# Nanobody edits against an ATP synthase alpha subunit domain

The target is an ATP synthase alpha subunit C-terminal domain-containing protein from Alphaproteobacteria.

Target sequence: MKLELAQYREMAAFAQFGSDLDASTQKLLNRGSKLTELLKQKQFSPMTVAEQVISVFCGVRGYLDDIELKDIAQFESKIIEKCKSEKPEIIESISASGKLEEDTEKLLVEIINEFKKNLN

Starting nanobody, numbered sequentially: QVQLQESGGGLVQPGGSLRLSCAASGDIVLTLYTGWYRQAPGHQRELVAVKMDGGGTAYTESVKGRFTISRDNARKMVYLQMNSLKPEDTAVYYCNADHLMIRDNRLLQAEYWGQGTQVTVSS

In silico complex, binder last:
């Protein structure tokens, strides 16, 4: 319930006043709207904190931009499963440190890119 | 606790350039976005530019084409390149960021502000 991106509301209010927005601004607002909806859905999901970080990472970095809302849960579940099976150090590092270290982020990006490449 | 620190302000002639920097320190899991605001004497603080961590930018109309927000991931820095500066750009510029942190085994979102850096464009 309190996982909404409060400052995305500030950007949405900005968009209401500036209705003539360029494509880059509209893309940013659309991504933020999708991320806000994703976080609402997650508040009823039994995810660990590390899994929630991976989920938000996918949304913030644009990896969900081309994924339909109905398919996001499966996409994230498969990314998390792939992390657990191939690179369990990703989840272990986030859980132990409370951070997403640069080396861990690189591994997560590799997992996501490999997964997305195999979708086609 | 997260701390934001601006630098790079100063006095410049009209038509000149400055590059503002924002450094973040503390226990940050993920940066959601970073923005620059400014406040001139007698005015409300206004949004200047914003950048989402995975790309995407927006600018207030008065600075489009003149200002560029960018990120250096290796240095964990966000910059505001200000070109073709005008006297009306004179203000205190504030870095603002929205971060995710892990506290007490929970994912928390919080907003942070820097203390500001003065930009003065002489007439």
């Amino acid at each position: 319930m309190k996982l909404e991106l409060a400052q995305y509301r500030e950007m949405a209010a900005f968009a209401q006043f500036g209705s003539d927005l360029d494509a880059s601004t509209q893309k940013l607002l659309n991504r933020g709207s999708k991320l806000t909806e994703l976080l609402k859905q997650k508040q009823f999901s039994p995810m660990t904190v590390a899994e929630q970080v991976i989920s938000v990472f996918c949304g913030v970095r644009g990896y969900l931009d081309d994924i339909e809302l109905k398919d996001i849960a499966q996409f994230e579940s498969k990314i998390i499963e792939k992390c657990k099976s191939e690179k369990p150090e990703i989840i272990e590092s986030i859980s132990a440190s409370g951070k997403l270290e640069e080396d861990t982020e690189k591994l997560l990006v590799e997992i996501i890119n490999e997964f997305k490449k195999n979708l086609n | 606790q997260v701390q934001l620190q601006e630098s790079g302000g100063g006095l410049v002639q009209p038509g000149g350039s400055l590059r503002l920097s924002c450094a973040a320190s503390g226990d940050i899991v993920l940066t959601l976005y970073t923005g620059w605001y400014r406040q001139a004497p007698g005015h409300q603080r206004e949004l200047v530019a914003v950048k989402m961590d995975g790309g995407g930018t927006a600018y207030t109309e008065s600075v489009k084409g003149r200002f560029t927000i960018s990120r250096d991931n290796a240095r964990k820095m966000v910059y505001l390149q200000m070109n073709s500066l005008k006297p009306e750009d004179t203000a205190v510029y504030y870095c603002n960021a929205d971060h995710l942190m892990i506290r007490d085994n929970r994912l928390l979102q919080a907003e942070y502000w820097g203390q500001g850096t003065q930009v003065t464009v002489s007439s």

All structures and binding outcomes here are computed predictions, with no experiment behind them.

## Trial 1: I28R+I102Y

How does I28R+I102Y compare in predicted affinity with the starting nanobody, our reference?

Prediction: It falls short. In the binder's CDR1, R28 loses isoleucine's faint contact with target L100. In CDR3, Y102 still packs against target V49 and G98. The pose shifts, perhaps because this largely nonpolar surface accommodates the larger, more polar side chains poorly.

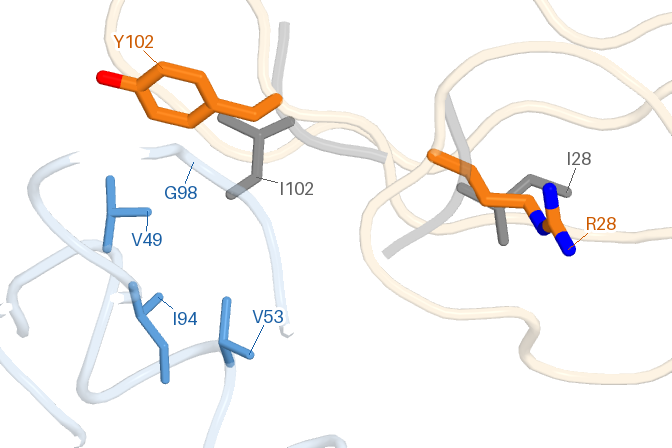
I28R+I102Y near target V49, V53 and G98, with old side chains gray, new ones orange and target residues blue. Each close-up shows one of several predicted models, with close polar atoms joined by dashes; the discussion ignores those that don't recur across predictions.

## Trial 2: L32F+I102L

Would L32F+I102L be expected to raise or lower binding?

Prediction: Lower it, most likely. In the reference, binder L32 grazes target L5, V56 and V60, while I102 rests on target V49 and G98. The variant has no reliable pose, so contacts cannot explain the loss.

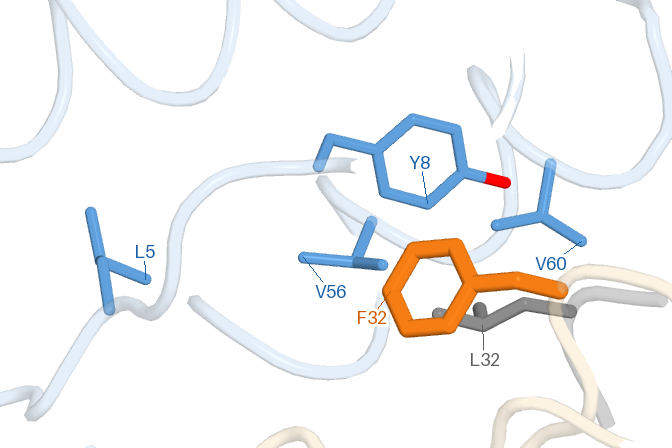
L32F near target L5, Y8, V56 and V60.

## Trial 3: L32Y+D53W

Which way does predicted affinity move with L32Y+D53W?

Prediction: Sharply downward. Tryptophan cannot replace the salt bridge from CDR2's D53 to target R61, and no dependable pose emerges. Both aromatic replacements of binder L32 accompany this problem, hinting at limited room, though neither is tested alone.

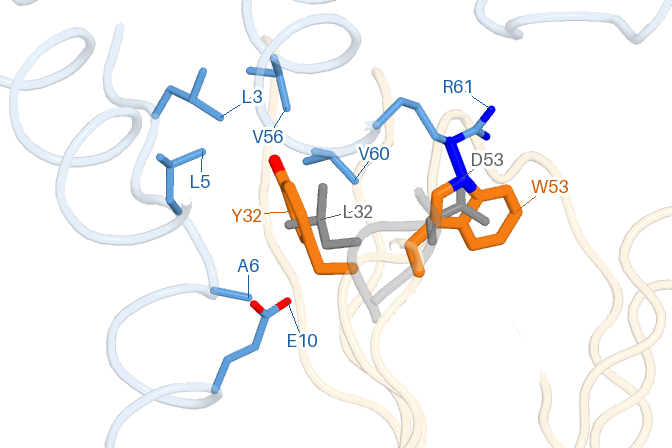
L32Y+D53W near target L5, V56, V60 and R61.

## Trial 4: N96K+L100F

How does N96K+L100F compare with the reference in predicted affinity?

Prediction: It outperforms the reference and replaces it. In CDR3, F100 keeps leucine's contact with target V56 and also reaches target L3. Binder position 96 trades a light touch on target Q7 for one on E10. Broader hydrophobic cover and complementary charge may both help.

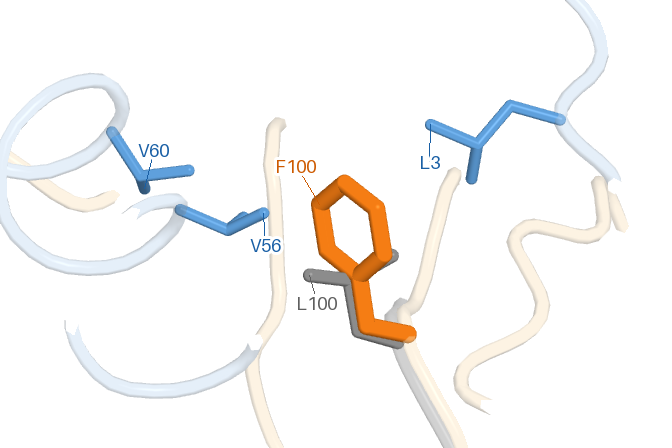
L100F near target L3, V56 and V60.

## Trial 5: V50L+L107M

Should V50L+L107M raise or lower predicted binding?

Prediction: Lower it, most likely. CDR2's V50 packs against target M11 and F14, whereas L50 only brushes F14. CDR3's M107 retains target Q52, V53 and V56 but loses M1. Both substitutions stay hydrophobic, so shape may be the difficulty.

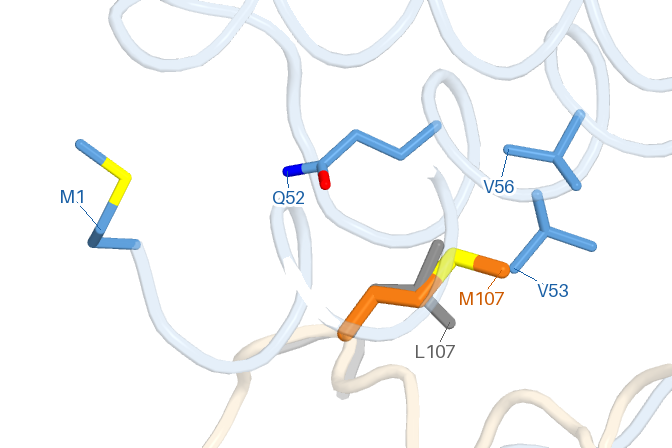
L107M near target M1, Q52, V53 and V56.

## Trial 6: G54A+D98E

Where does predicted affinity go with G54A+D98E?

Prediction: It stays about level, and the reference stands. CDR2's A54 keeps glycine's backbone hydrogen bond to target R31 and adds packing against R61, but binder G55 loses its bond to R31. CDR3's E98, like the aspartate, merely skims target A6 and Q7.

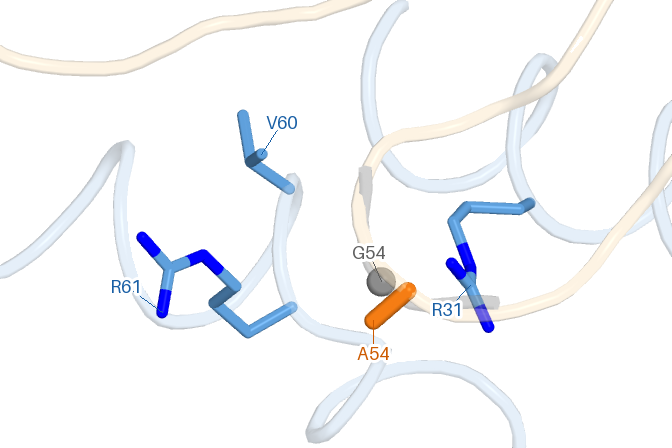
G54A near target R31, V60 and R61.

## Trial 7: K96H+F100L

How does K96H+F100L measure up in predicted affinity?

Prediction: It trails the reference. Binder H96 exchanges lysine's slight contact with target E10 for hydrogen bonding and packing with Q7. Binder L100 meets target L3 and V56, as phenylalanine does. These contacts leave the decline unexplained, though lost charge or ring area could matter.

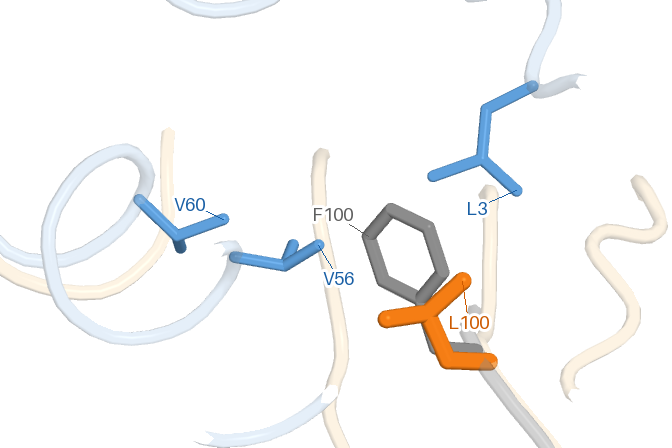
F100L near target L3, V56 and V60.

## Trial 8: D53Y+E111Y

Would D53Y+E111Y be expected to strengthen or weaken binding?

Prediction: Probably neither, so the reference stays. Binder Y53 gives up the salt bridge but still packs against target R61, and backbone bonding to target R31 passes to it from binder G54 and G55. CDR3's Y111 removes a negative charge near target E10, hydrogen-bonds to E4's backbone and packs against A6. Gains and losses may cancel.

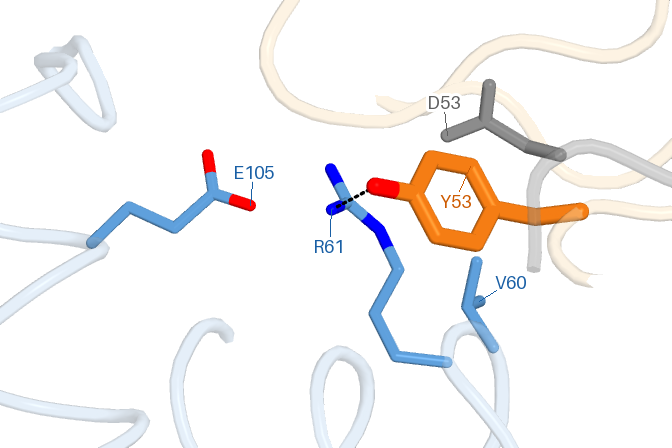
D53Y near target V60, R61 and E105.

## Trial 9: L30I+G56L

Which direction does predicted affinity take with L30I+G56L?

Prediction: Upward, making this the new reference. CDR2's G56 scarcely reaches target S24, whereas L56 lies against target K27, L28 and R31. Lysine and arginine have nonpolar stems that can suit leucine. CDR1's I30 keeps target V56 and F57, trading L100 for V53 and V60. Either edit could supply the gain.

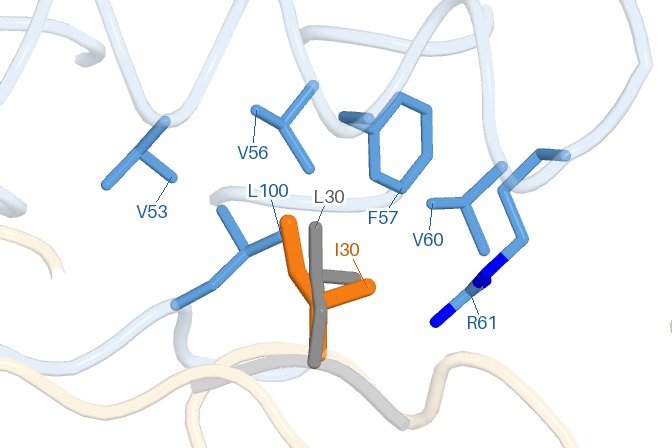
L30I near target V53, V56, F57, V60 and L100.

## Trial 10: Y33N+Y59H

How does Y33N+Y59H compare in predicted affinity?

Prediction: It matches the reference closely and is set aside. CDR1's N33 loses most of tyrosine's packing against target Q7, and CDR2's H59 loses a marginal contact with target F14. New packing by binder L32, Y37 and V50 may compensate.

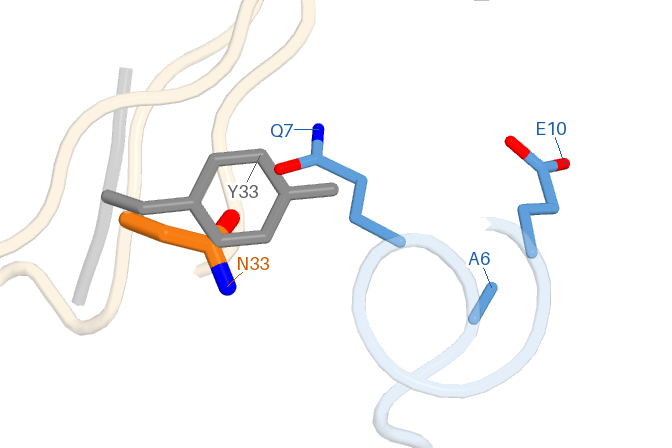
Y33N near target A6, Q7 and E10.

## Trial 11: T31L+A58M

Is T31L+A58M expected to raise or lower binding?

Prediction: Likely neither, and the reference holds. CDR1's L31, like threonine, only grazes target V60. CDR2's M58 extends alanine's contact with target T25 to M11, F14 and A15. The contacts do not show why this wider packing brings no gain.

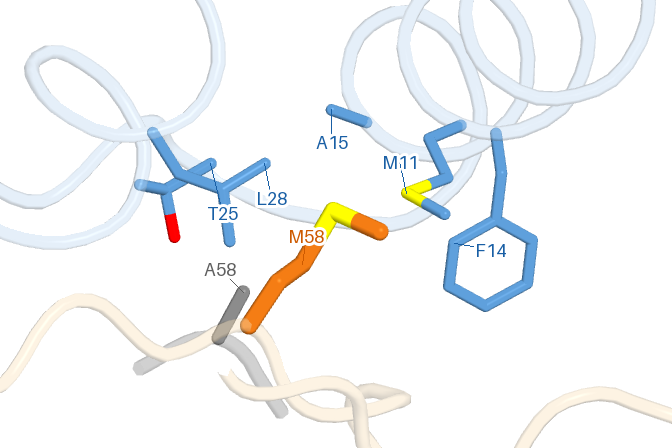
A58M near target M11, F14, A15 and T25.

## Trial 12: I30V+G55L

Which way does I30V+G55L move predicted affinity?

Prediction: Downward. The shorter binder V30 keeps target V60 but loses V53, V56 and F57. Binder G55 has no stable contact, while L55 takes up target K27, L28 and R31, the patch that binder L56 covers in the reference. The pose shifts, suggesting competition between the leucines, a weakened CDR1 anchor, or both.

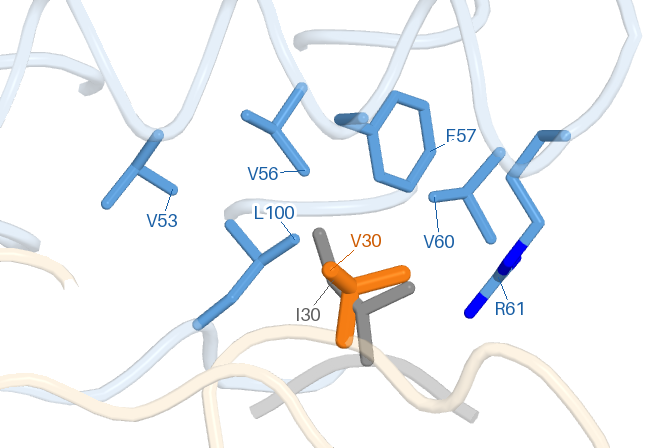
I30V near target V53, V56, F57 and V60.

## Trial 13: D53F+F100T

How does D53F+F100T fare against the reference in predicted affinity?

Prediction: It falls far short, with no trustworthy pose. The edits remove the binder's salt bridge to target R61 and its ring against target L3 and V56. Since D53Y is tolerated in trial 8, the lost bridge alone may not explain this.

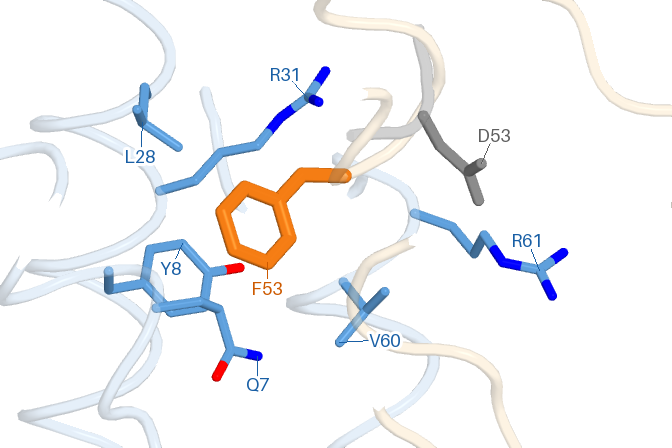
D53F near target R31, V60 and R61.

## Trial 14: Y33S+F100A

Should Y33S+F100A raise or lower predicted binding?

Prediction: Lower it, most likely. Binder S33 replaces packing against target Q7 with a hydrogen bond, while A100 loses hold of target L3 and V56. The tolerance of Y33N in trial 10 makes the missing phenylalanine the likelier cause, without proving it.

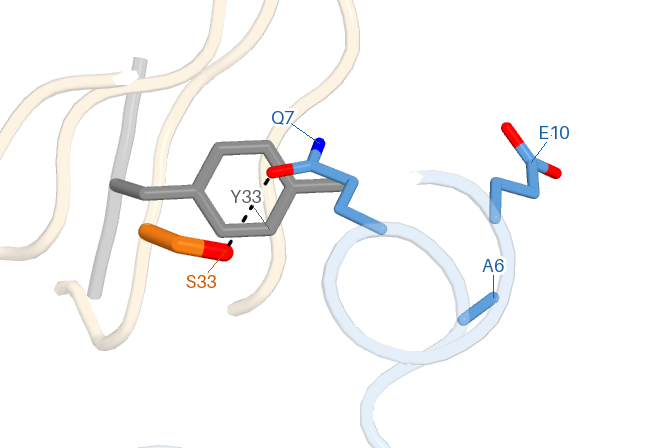
Y33S near target A6, Q7 and E10.

## Trial 15: V50M+A58M

Where does V50M+A58M take predicted affinity?

Prediction: It barely moves, so the reference remains. Binder V50 now only brushes target L28, and M50 adds merely faint contacts with target Q7 and M11. Binder M58 packs against target M11 instead of T25. The extra length seems to rearrange contacts without improving them.

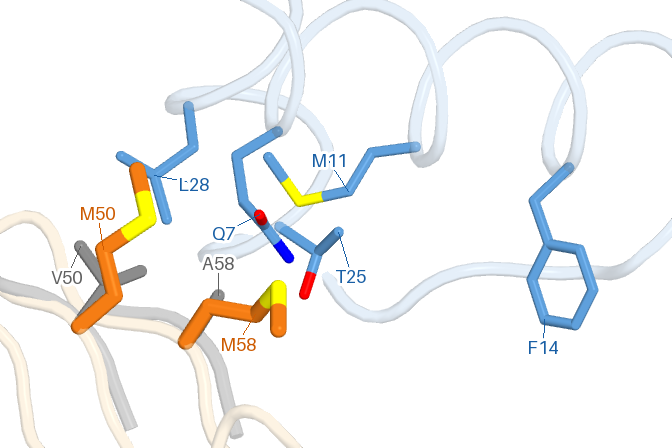
V50M+A58M near target Q7, M11, T25 and L28.

## Trial 16: D98E+Q109L

How does D98E+Q109L compare with the reference in predicted affinity?

Prediction: It comes out ahead and becomes the reference. CDR3's Q109 skims target K2, L3, E4 and Q7, whereas L109 settles against L3, a natural hydrophobic partner. Binder position 98 stays loosely in touch with target Q7. Leucine is the more plausible contributor, though it is not tested alone.

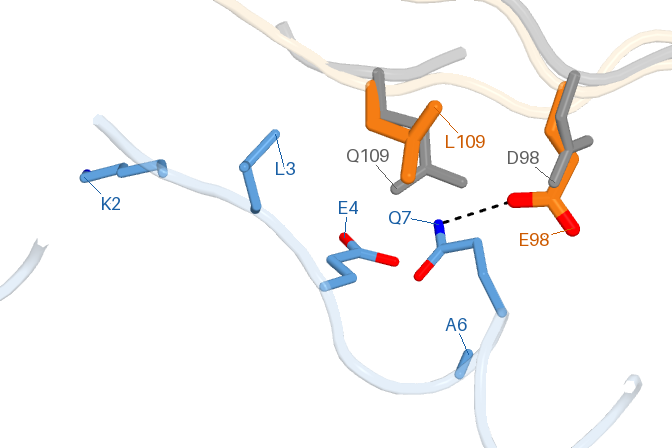
D98E+Q109L near target K2, L3, E4 and Q7.

## What the target wants from a binder

The best design carries L30I+G56L+N96K+D98E+L100F+Q109L and is predicted to bind far better than the start.

Final sequence: QVQLQESGGGLVQPGGSLRLSCAASGDIVITLYTGWYRQAPGHQRELVAVKMDGGLTAYTESVKGRFTISRDNARKMVYLQMNSLKPEDTAVYYCKAEHFMIRDNRLLLAEYWGQGTQVTVSS

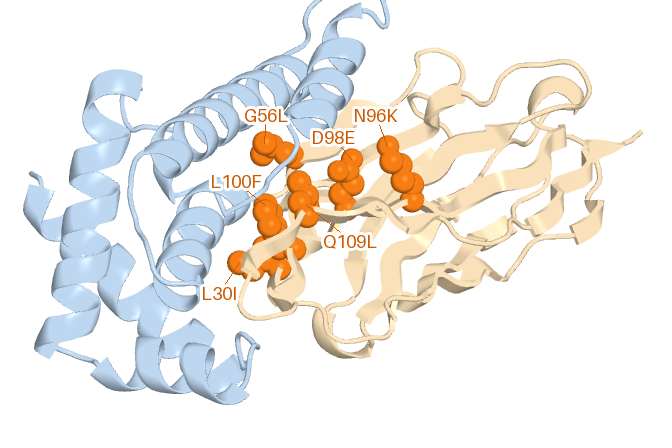
The final complex, with the target pale blue, the binder pale orange and changed side chains as orange spheres.

The predictions favor well-fitted hydrophobic side chains. Binder V29, I30, I102 and L107 cover the helical surface around target V49, V53, V56, F57 and V60, with a ring at F100 against target V56 and L109 against target L3. Binder M52 and L56 cover target L28 and R31, while L47 and V50 meet target F14.

The favored design also pairs opposite charges: binder D53 with target R61, K64 with target D22, and K96 with target E10. Binder Y37 hydrogen-bonds to target E10, and backbone bonds link binder D53 and T57 to target R31 and S24.

With the caution that every edit is tested in a pair, the predictions argue against smaller residues at binder position 100, valine at 30, aromatic rings at 32, and a leucine at 55 beside L56. Extra contacts alone, as with methionine at 58, do not ensure a predicted gain.